# Side-chain replacements in a minibinder against a phage tail assembly protein

The target is a phage tail assembly protein from Alphaproteobacteria.

Target sequence: MTDKTEDKTAPASAAPAGVKTVTLPSSGKVATIRKGKGKDMRLAARHVNPAQDPIGYAMALAAQLTEIDGNPVLPEELDEMEMDDVGAIMSALPGKSLPQEMLSRS

Starting binder sequence: SYFLERVLSLLEQLKEALENGDREKSKEVLRKLKRALAGNEDPVIIAIAFIVNFVQGFAESDNPDDFYDSRKDMALFTEGFIVYVRKALAQ

Every structure and every effect on binding described here comes from computation rather than experiment.

## V44A

Replacing Val44 with alanine in the binder's helix 3 leaves predicted binding about the same. Valine rests against target Pro54 and Ile55, whereas alanine only grazes them. The extra methyl groups apparently offer little net benefit in this setting, and the starting design remains the incumbent.

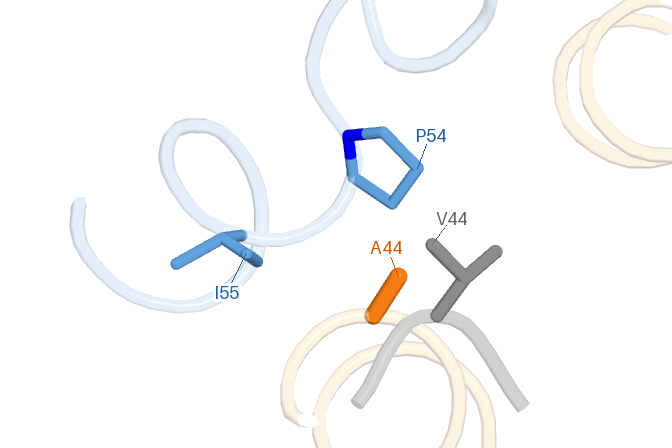
V44A beside target Pro54 and Ile55, with the old side chain in gray, the new one in orange and target residues in blue. Each close-up shows one of several predicted models, with close polar atoms joined by dashes; only those that persist from model to model count as bonds in the text.

## F81Y

The F81Y variant, altered in helix 4, comes out level with the incumbent in the prediction and is not kept. Tyrosine retains phenylalanine's contacts with target Pro50 and Pro54, reaches Tyr57 and forms a hydrogen bond to the Pro54 backbone. A hydroxyl must give up water to enter an interface, which may cancel what the new bond earns.

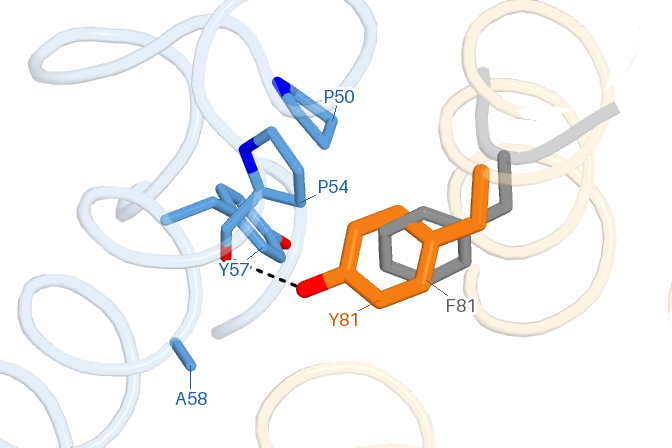
F81Y with target Pro50, Pro54, Tyr57 and Ala58.

## D73S

In helix 4, D73S is predicted to weaken binding. Binder Asp73 lies against target Gly38 and Arg42 and forms a salt bridge with the arginine. Serine is shorter and uncharged, so losing that pairing is a plausible cause, although the variant cannot be placed on the target reliably enough to tell. Aspartate stays.

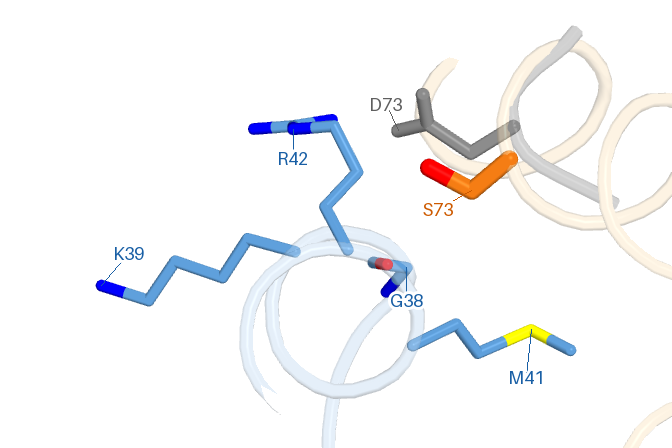
The D73S variant laid onto the earlier design's pose, with target Gly38, Lys39, Met41 and Arg42.

## A47F

Exchanging Ala47 in the binder's helix 3 for phenylalanine makes no appreciable difference in silico. Alanine touches target Ile55, and the ring extends to Met59 and Met90 as well. The binder shifts, bringing its Asp73 against target Met41 and its Tyr84 against target Ile55, which binder Val44 leaves. The rearrangement seems to be an even trade, and it is not carried forward.

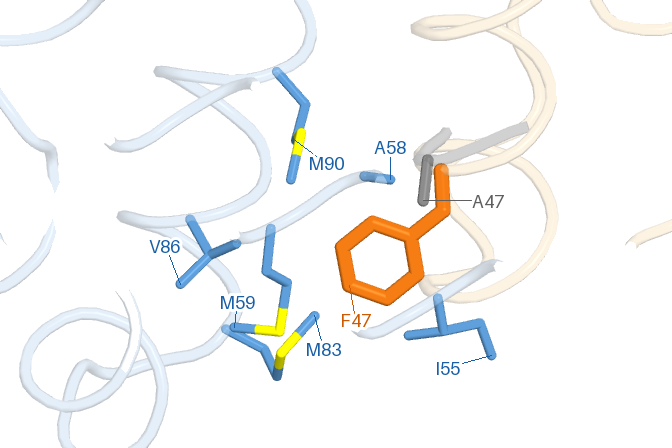
A47F with the old binder laid onto the new pose, near target Ile55, Met59 and Met90.

## G57R

With G57R in helix 3, the design is expected to be a much weaker binder, so glycine stays. Binder Gly57 has no consistent contact with the target, and the arginine variant has no dependable modelled placement. A long, charged side chain may be hard to accommodate here, but the contacts do not establish a cause.

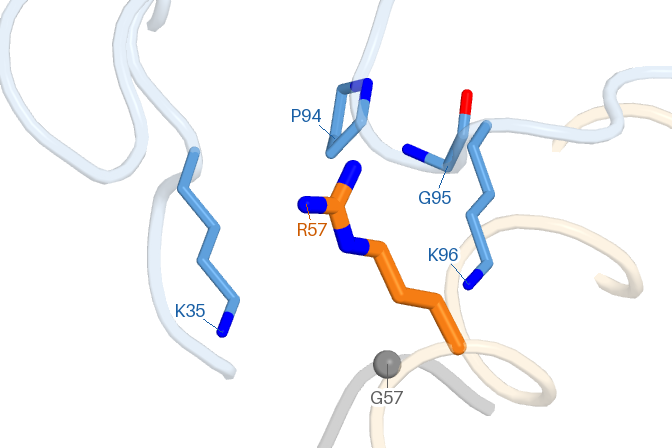
G57R with target Lys35, Pro94, Gly95 and Lys96.

## Y84W

The helix 4 replacement Y84W is predicted to bind about as well as the incumbent and is set aside. Tryptophan sits on target Ala51 and Pro54 just as tyrosine does. The larger ring finds no new partner, suggesting that tyrosine already covers this small nonpolar patch.

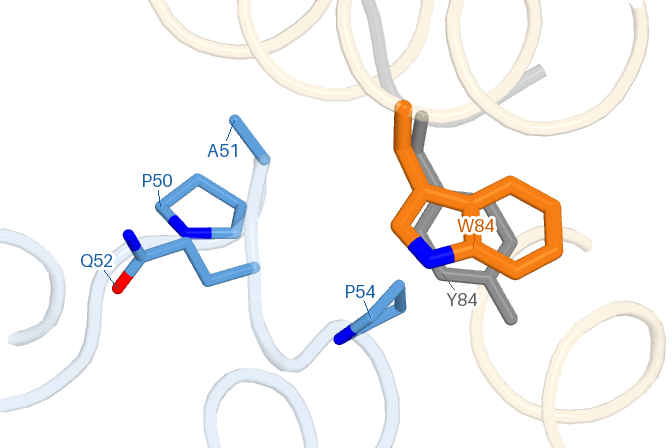
Y84W beside target Pro50, Ala51, Gln52 and Pro54.

## F77I

Changing Phe77 in the binder's helix 4 to isoleucine is predicted to strengthen binding greatly. Phenylalanine contacts target Met41, while isoleucine keeps that contact and also meets Tyr57. Both side chains are hydrophobic, so the likely difference is shape: a compact, branched group may nest between the methionine and tyrosine better than a broad, flat ring. This variant becomes the incumbent.

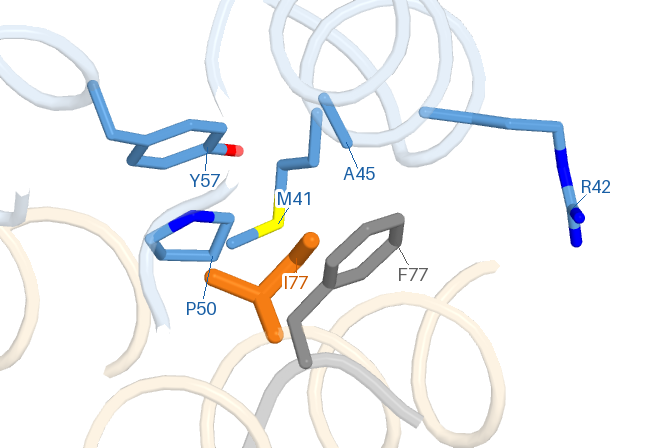
F77I among target Met41, Arg42, Ala45, Pro50 and Tyr57.

## N53W

N53W, in helix 3, underperforms the new incumbent in silico and is dropped. Asparagine only brushes target Pro94, Gly95 and Lys96, whereas tryptophan lies against Pro94, Lys96, Ser97 and Leu98. Binder Ile46 also gains target Met102, and binder Ala47 gains target Pro54. These added contacts do not explain the loss, though holding the target's possibly flexible end against a bulky ring could carry a cost.

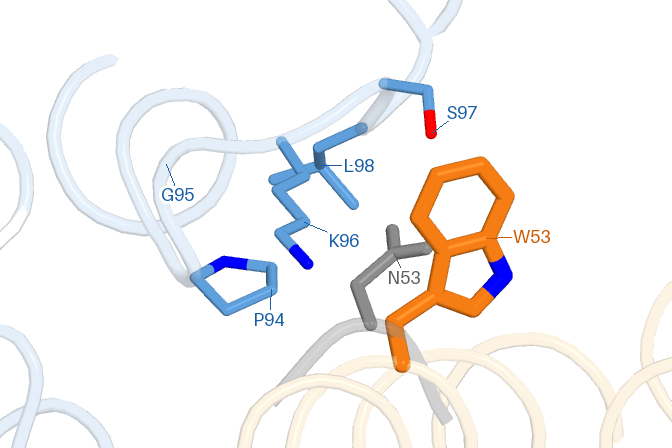
N53W alongside the target stretch from Pro94 to Leu98.

## P43V

The variant carrying P43V in helix 3 comes out behind in the prediction. Proline and valine both contact target Ile55, so the partners give no explanation. Proline restricts the backbone and may help set the local helix geometry in a way valine cannot. The binder keeps Pro43.

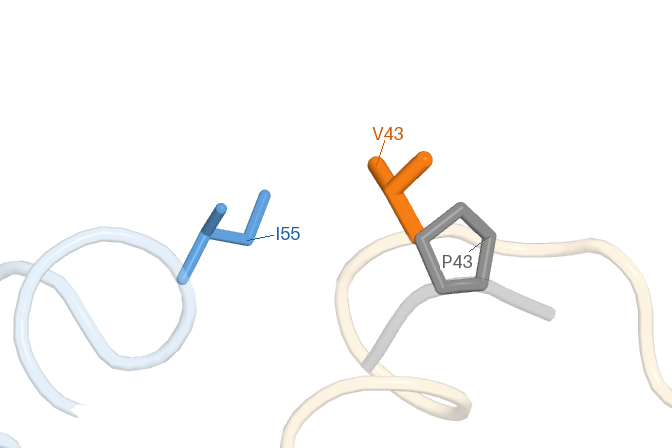
P43V next to target Ile55.

## N53H

Histidine in place of binder Asn53 has essentially no effect on predicted binding and is not adopted. Asparagine's glancing contacts with target Pro94, Gly95 and Lys96 give way to an equally faint one with Leu93. Taken with the tryptophan result, this suggests a peripheral position that accepts a modest polar side chain and does not reward bulk.

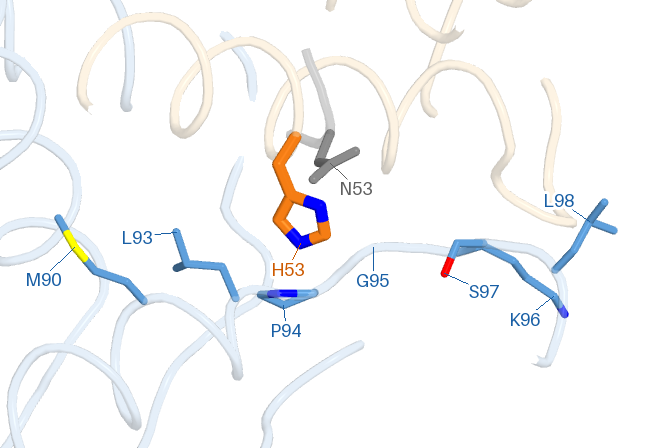
N53H with target Met90 and the stretch from Leu93 to Leu98.

## F81Y on the F77I background

When F81Y is added to the F77I incumbent, the variant is predicted to bind more weakly. Binder Phe81 now already contacts target Tyr57 along with Pro50 and Pro54, so tyrosine adds only the hydrogen bond to the Pro54 backbone. In the starting design it also brought a new packing partner. Without that compensation, the cost of accommodating the hydroxyl may dominate, and phenylalanine stays.

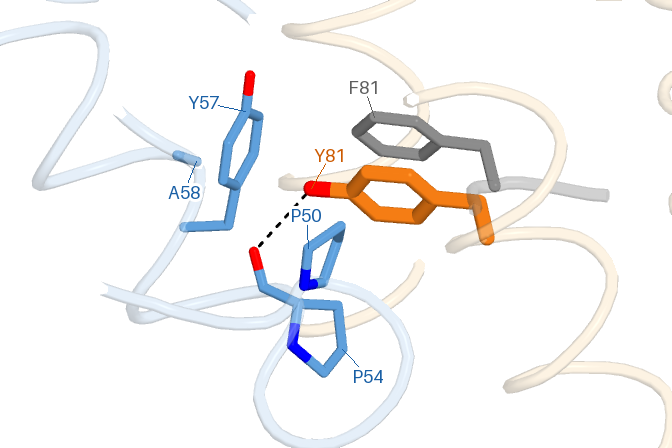
F81Y with target Pro50, Pro54, Tyr57 and Ala58.

## Y84F

Y84F neither helps nor hurts noticeably in the prediction, leaving the incumbent in place. Without its hydroxyl, the helix 4 ring still covers target Ala51 and Pro54. Since tryptophan is tolerated too, the exact aromatic residue seems to matter little here.

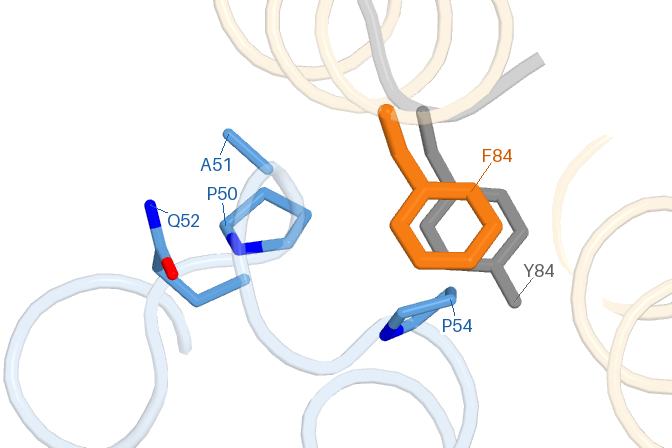
Y84F beside target Pro50, Ala51, Gln52 and Pro54.

## F54S

The F54S variant, altered in helix 3, is expected to be a weaker binder and is not kept. Binder Phe54 sits in a hydrophobic cluster of target Met41, Leu61 and Leu65, while serine scarcely reaches Met41 and Leu61. Binder Asn53 picks up target Leu93, but that apparently cannot make up for replacing a large nonpolar ring with a small polar group.

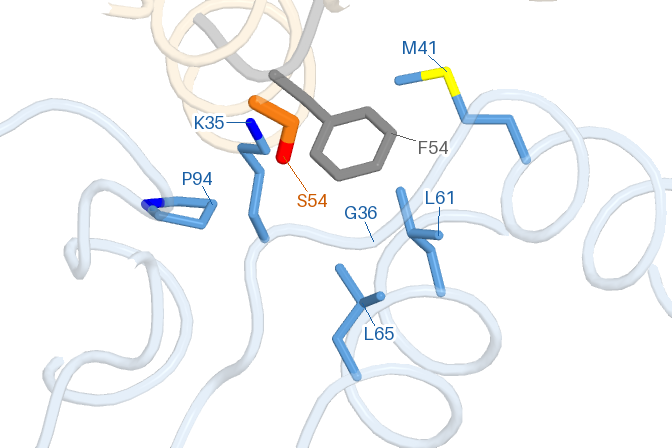
F54S with target residues including Met41, Leu61 and Leu65.

## V44A on the F77I background

Combined with F77I, V44A comes out ahead in the prediction. Alanine keeps valine's contact with target Pro54 and gives up Ile55. Elsewhere, binder Ala47 gains target Pro54 and binder Ile51 gains target Ala58, while binder Phe81 loses target Tyr57.

The smaller side chain may let helix 3 settle more favorably once binder Ile77 is present. The same replacement is neutral in the starting design, so its predicted value depends on the surrounding sequence. V44A/F77I becomes the incumbent.

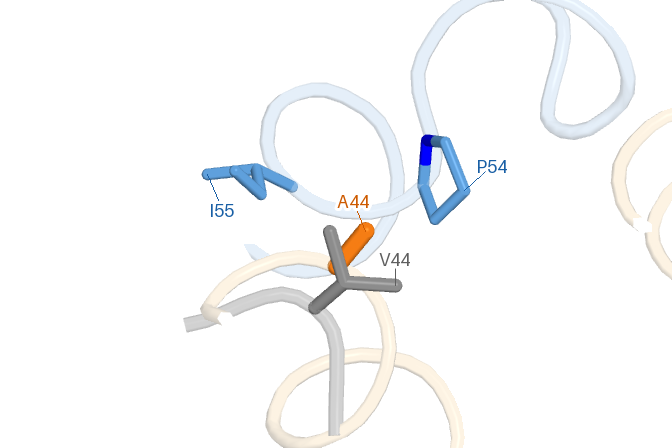
V44A beside target Pro54 and Ile55.

## K87R

Predicted binding holds steady with K87R in helix 4, and the incumbent is unchanged. Lysine and arginine are both long and positively charged, and each only skims target Ala51 and Gln52. Neither target residue offers a negative charge to pair with.

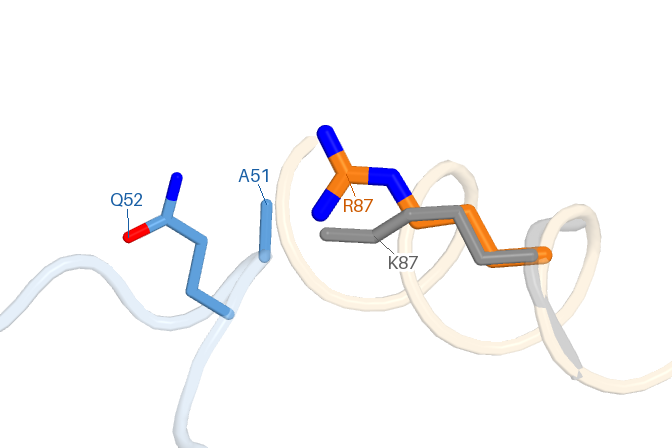
K87R near target Ala51 and Gln52.

## F54T

Threonine at binder position 54 underperforms by a wide margin in silico. Phenylalanine's packing against target Met41, Leu61 and Leu65 is reduced to marginal contact with Leu61 and Leu93. Like serine, threonine is probably too small and polar to fill this site. The two are tested on different incumbents, so their losses are not directly comparable. Phenylalanine is retained.

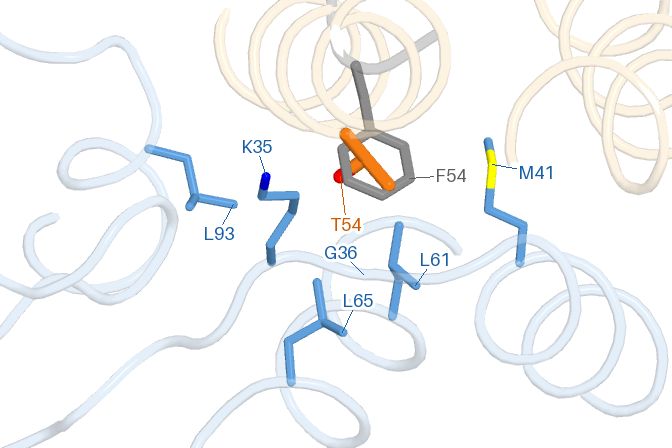
F54T with target residues including Met41, Leu61, Leu65 and Leu93.

## D73E

D73E roughly ties with the incumbent in the prediction and is not carried forward. Glutamate preserves the contact with target Gly38 and the salt bridge to Arg42, and adds Met41, but lacks aspartate's hydrogen bond to the target Lys39 backbone. Binder Val55 also loses target Met41, and binder Ile77 loses target Pro50. Set beside the serine result, this suggests that negative charge matters more here than side-chain length.

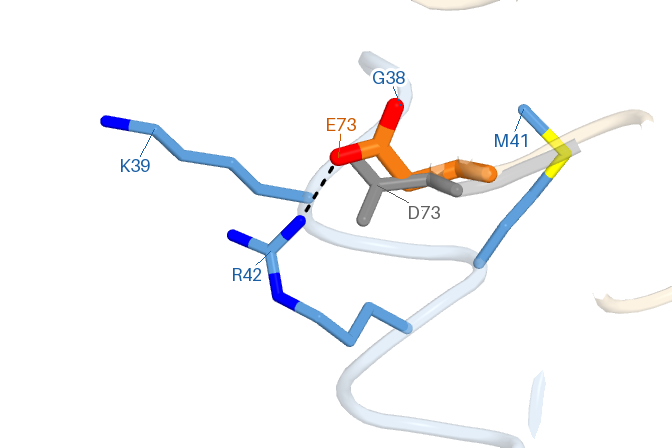
D73E with target Gly38, Lys39, Met41 and Arg42.

## I48Y

The helix 3 replacement I48Y is predicted to weaken binding sharply, so isoleucine stays. Either side chain contacts target Pro54, but with tyrosine, binder Val55 loses target Met41 and binder Ile77 loses target Pro50. Those same losses accompany the neutral D73E, so they hardly explain the drop alone. The larger ring may disturb how the binder's own helices fit together.

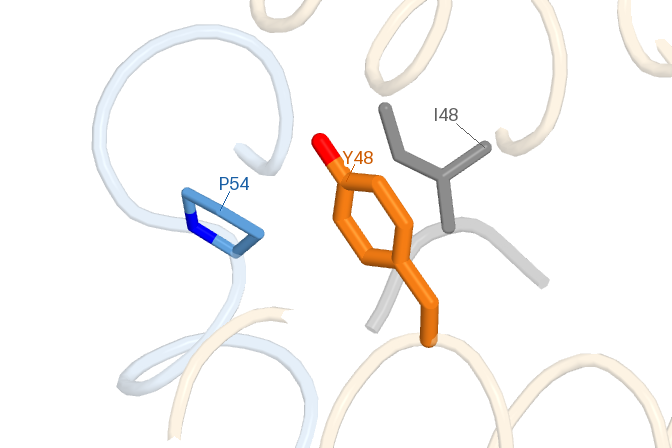
I48Y next to target Pro54.

## K87F

With K87F in helix 4, the design is predicted to bind more tightly. Lysine lightly touches target Ala51 and Gln52, yet phenylalanine has no persistent target contact at all. Instead, the binder repositions: its Pro43 moves from target Ile55 to Met83, its Ile46 gains target Met90, and its Asp73 gains target Met41. Binder Ala47 and Val55 lose target Pro54 and Met41, respectively.

The benefit therefore looks indirect, and the contacts do not reveal why the replacement favors the new pose. K87F joins the incumbent.

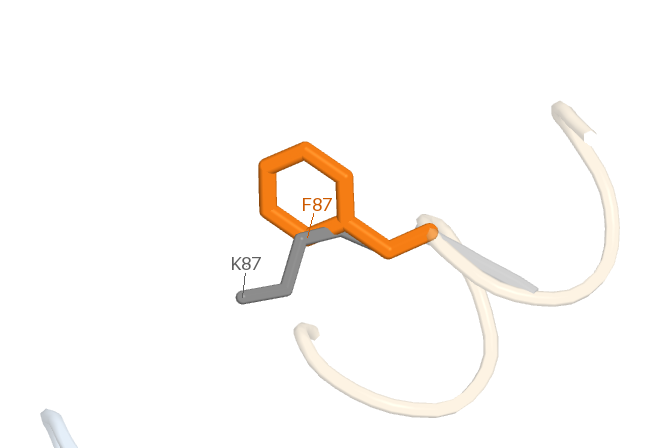
K87F with the old binder laid onto the new pose and no target residue close enough to be drawn.

## V44A/F77I/K87F

The best design overall carries V44A/F77I/K87F. It comes out far ahead of the starting design in the prediction, and its interface is modelled with confidence.

Final binder sequence: SYFLERVLSLLEQLKEALENGDREKSKEVLRKLKRALAGNEDPAIIAIAFIVNFVQGFAESDNPDDFYDSRKDMALITEGFIVYVRFALAQ

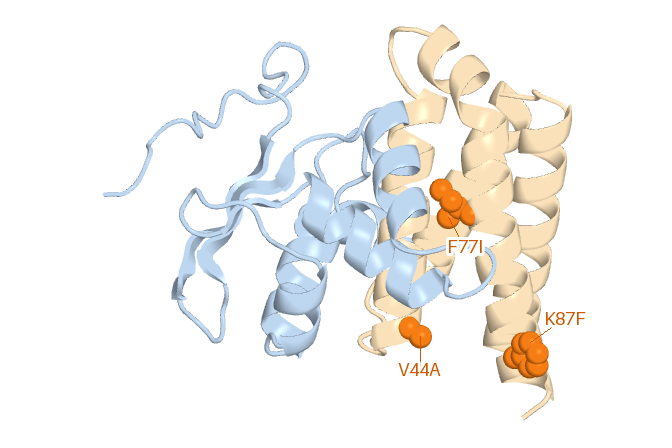
The whole final complex, with the target in pale blue, the binder in pale orange and the side chains of V44A/F77I/K87F as orange spheres.

## What this target wants from a binder

The predictions favor a largely hydrophobic face built from binder helices 3 and 4. On helix 3, Phe54 supplies a large nonpolar group against target Met41, Leu61, Leu65 and Leu93. On helix 4, branched Ile77 is preferred to phenylalanine and meets target Met41, Pro50 and Tyr57. Binder Ile46, Phe50, Ile51 and Phe58 extend this face in the final model, though no replacement tests them.

Around that core, the favored binder has an acidic residue at position 73 to pair with target Arg42, phenylalanine at 81 against target Pro54, and any of the tested aromatics at 84. It keeps Pro43 and Ile48. Its Ala44 helps in the presence of Ile77, and its Phe87 appears to act through the overall pose.

On the binder, the predictions argue against small polar residues at 54, serine at 73, valine at 43, and added bulk in the form of Tyr48, Trp53 or Arg57. An extra hydrogen bond from binder Tyr81 brings no predicted gain and can be a liability. They favor well-fitted nonpolar side chains and a preserved salt bridge over simply touching more of the target.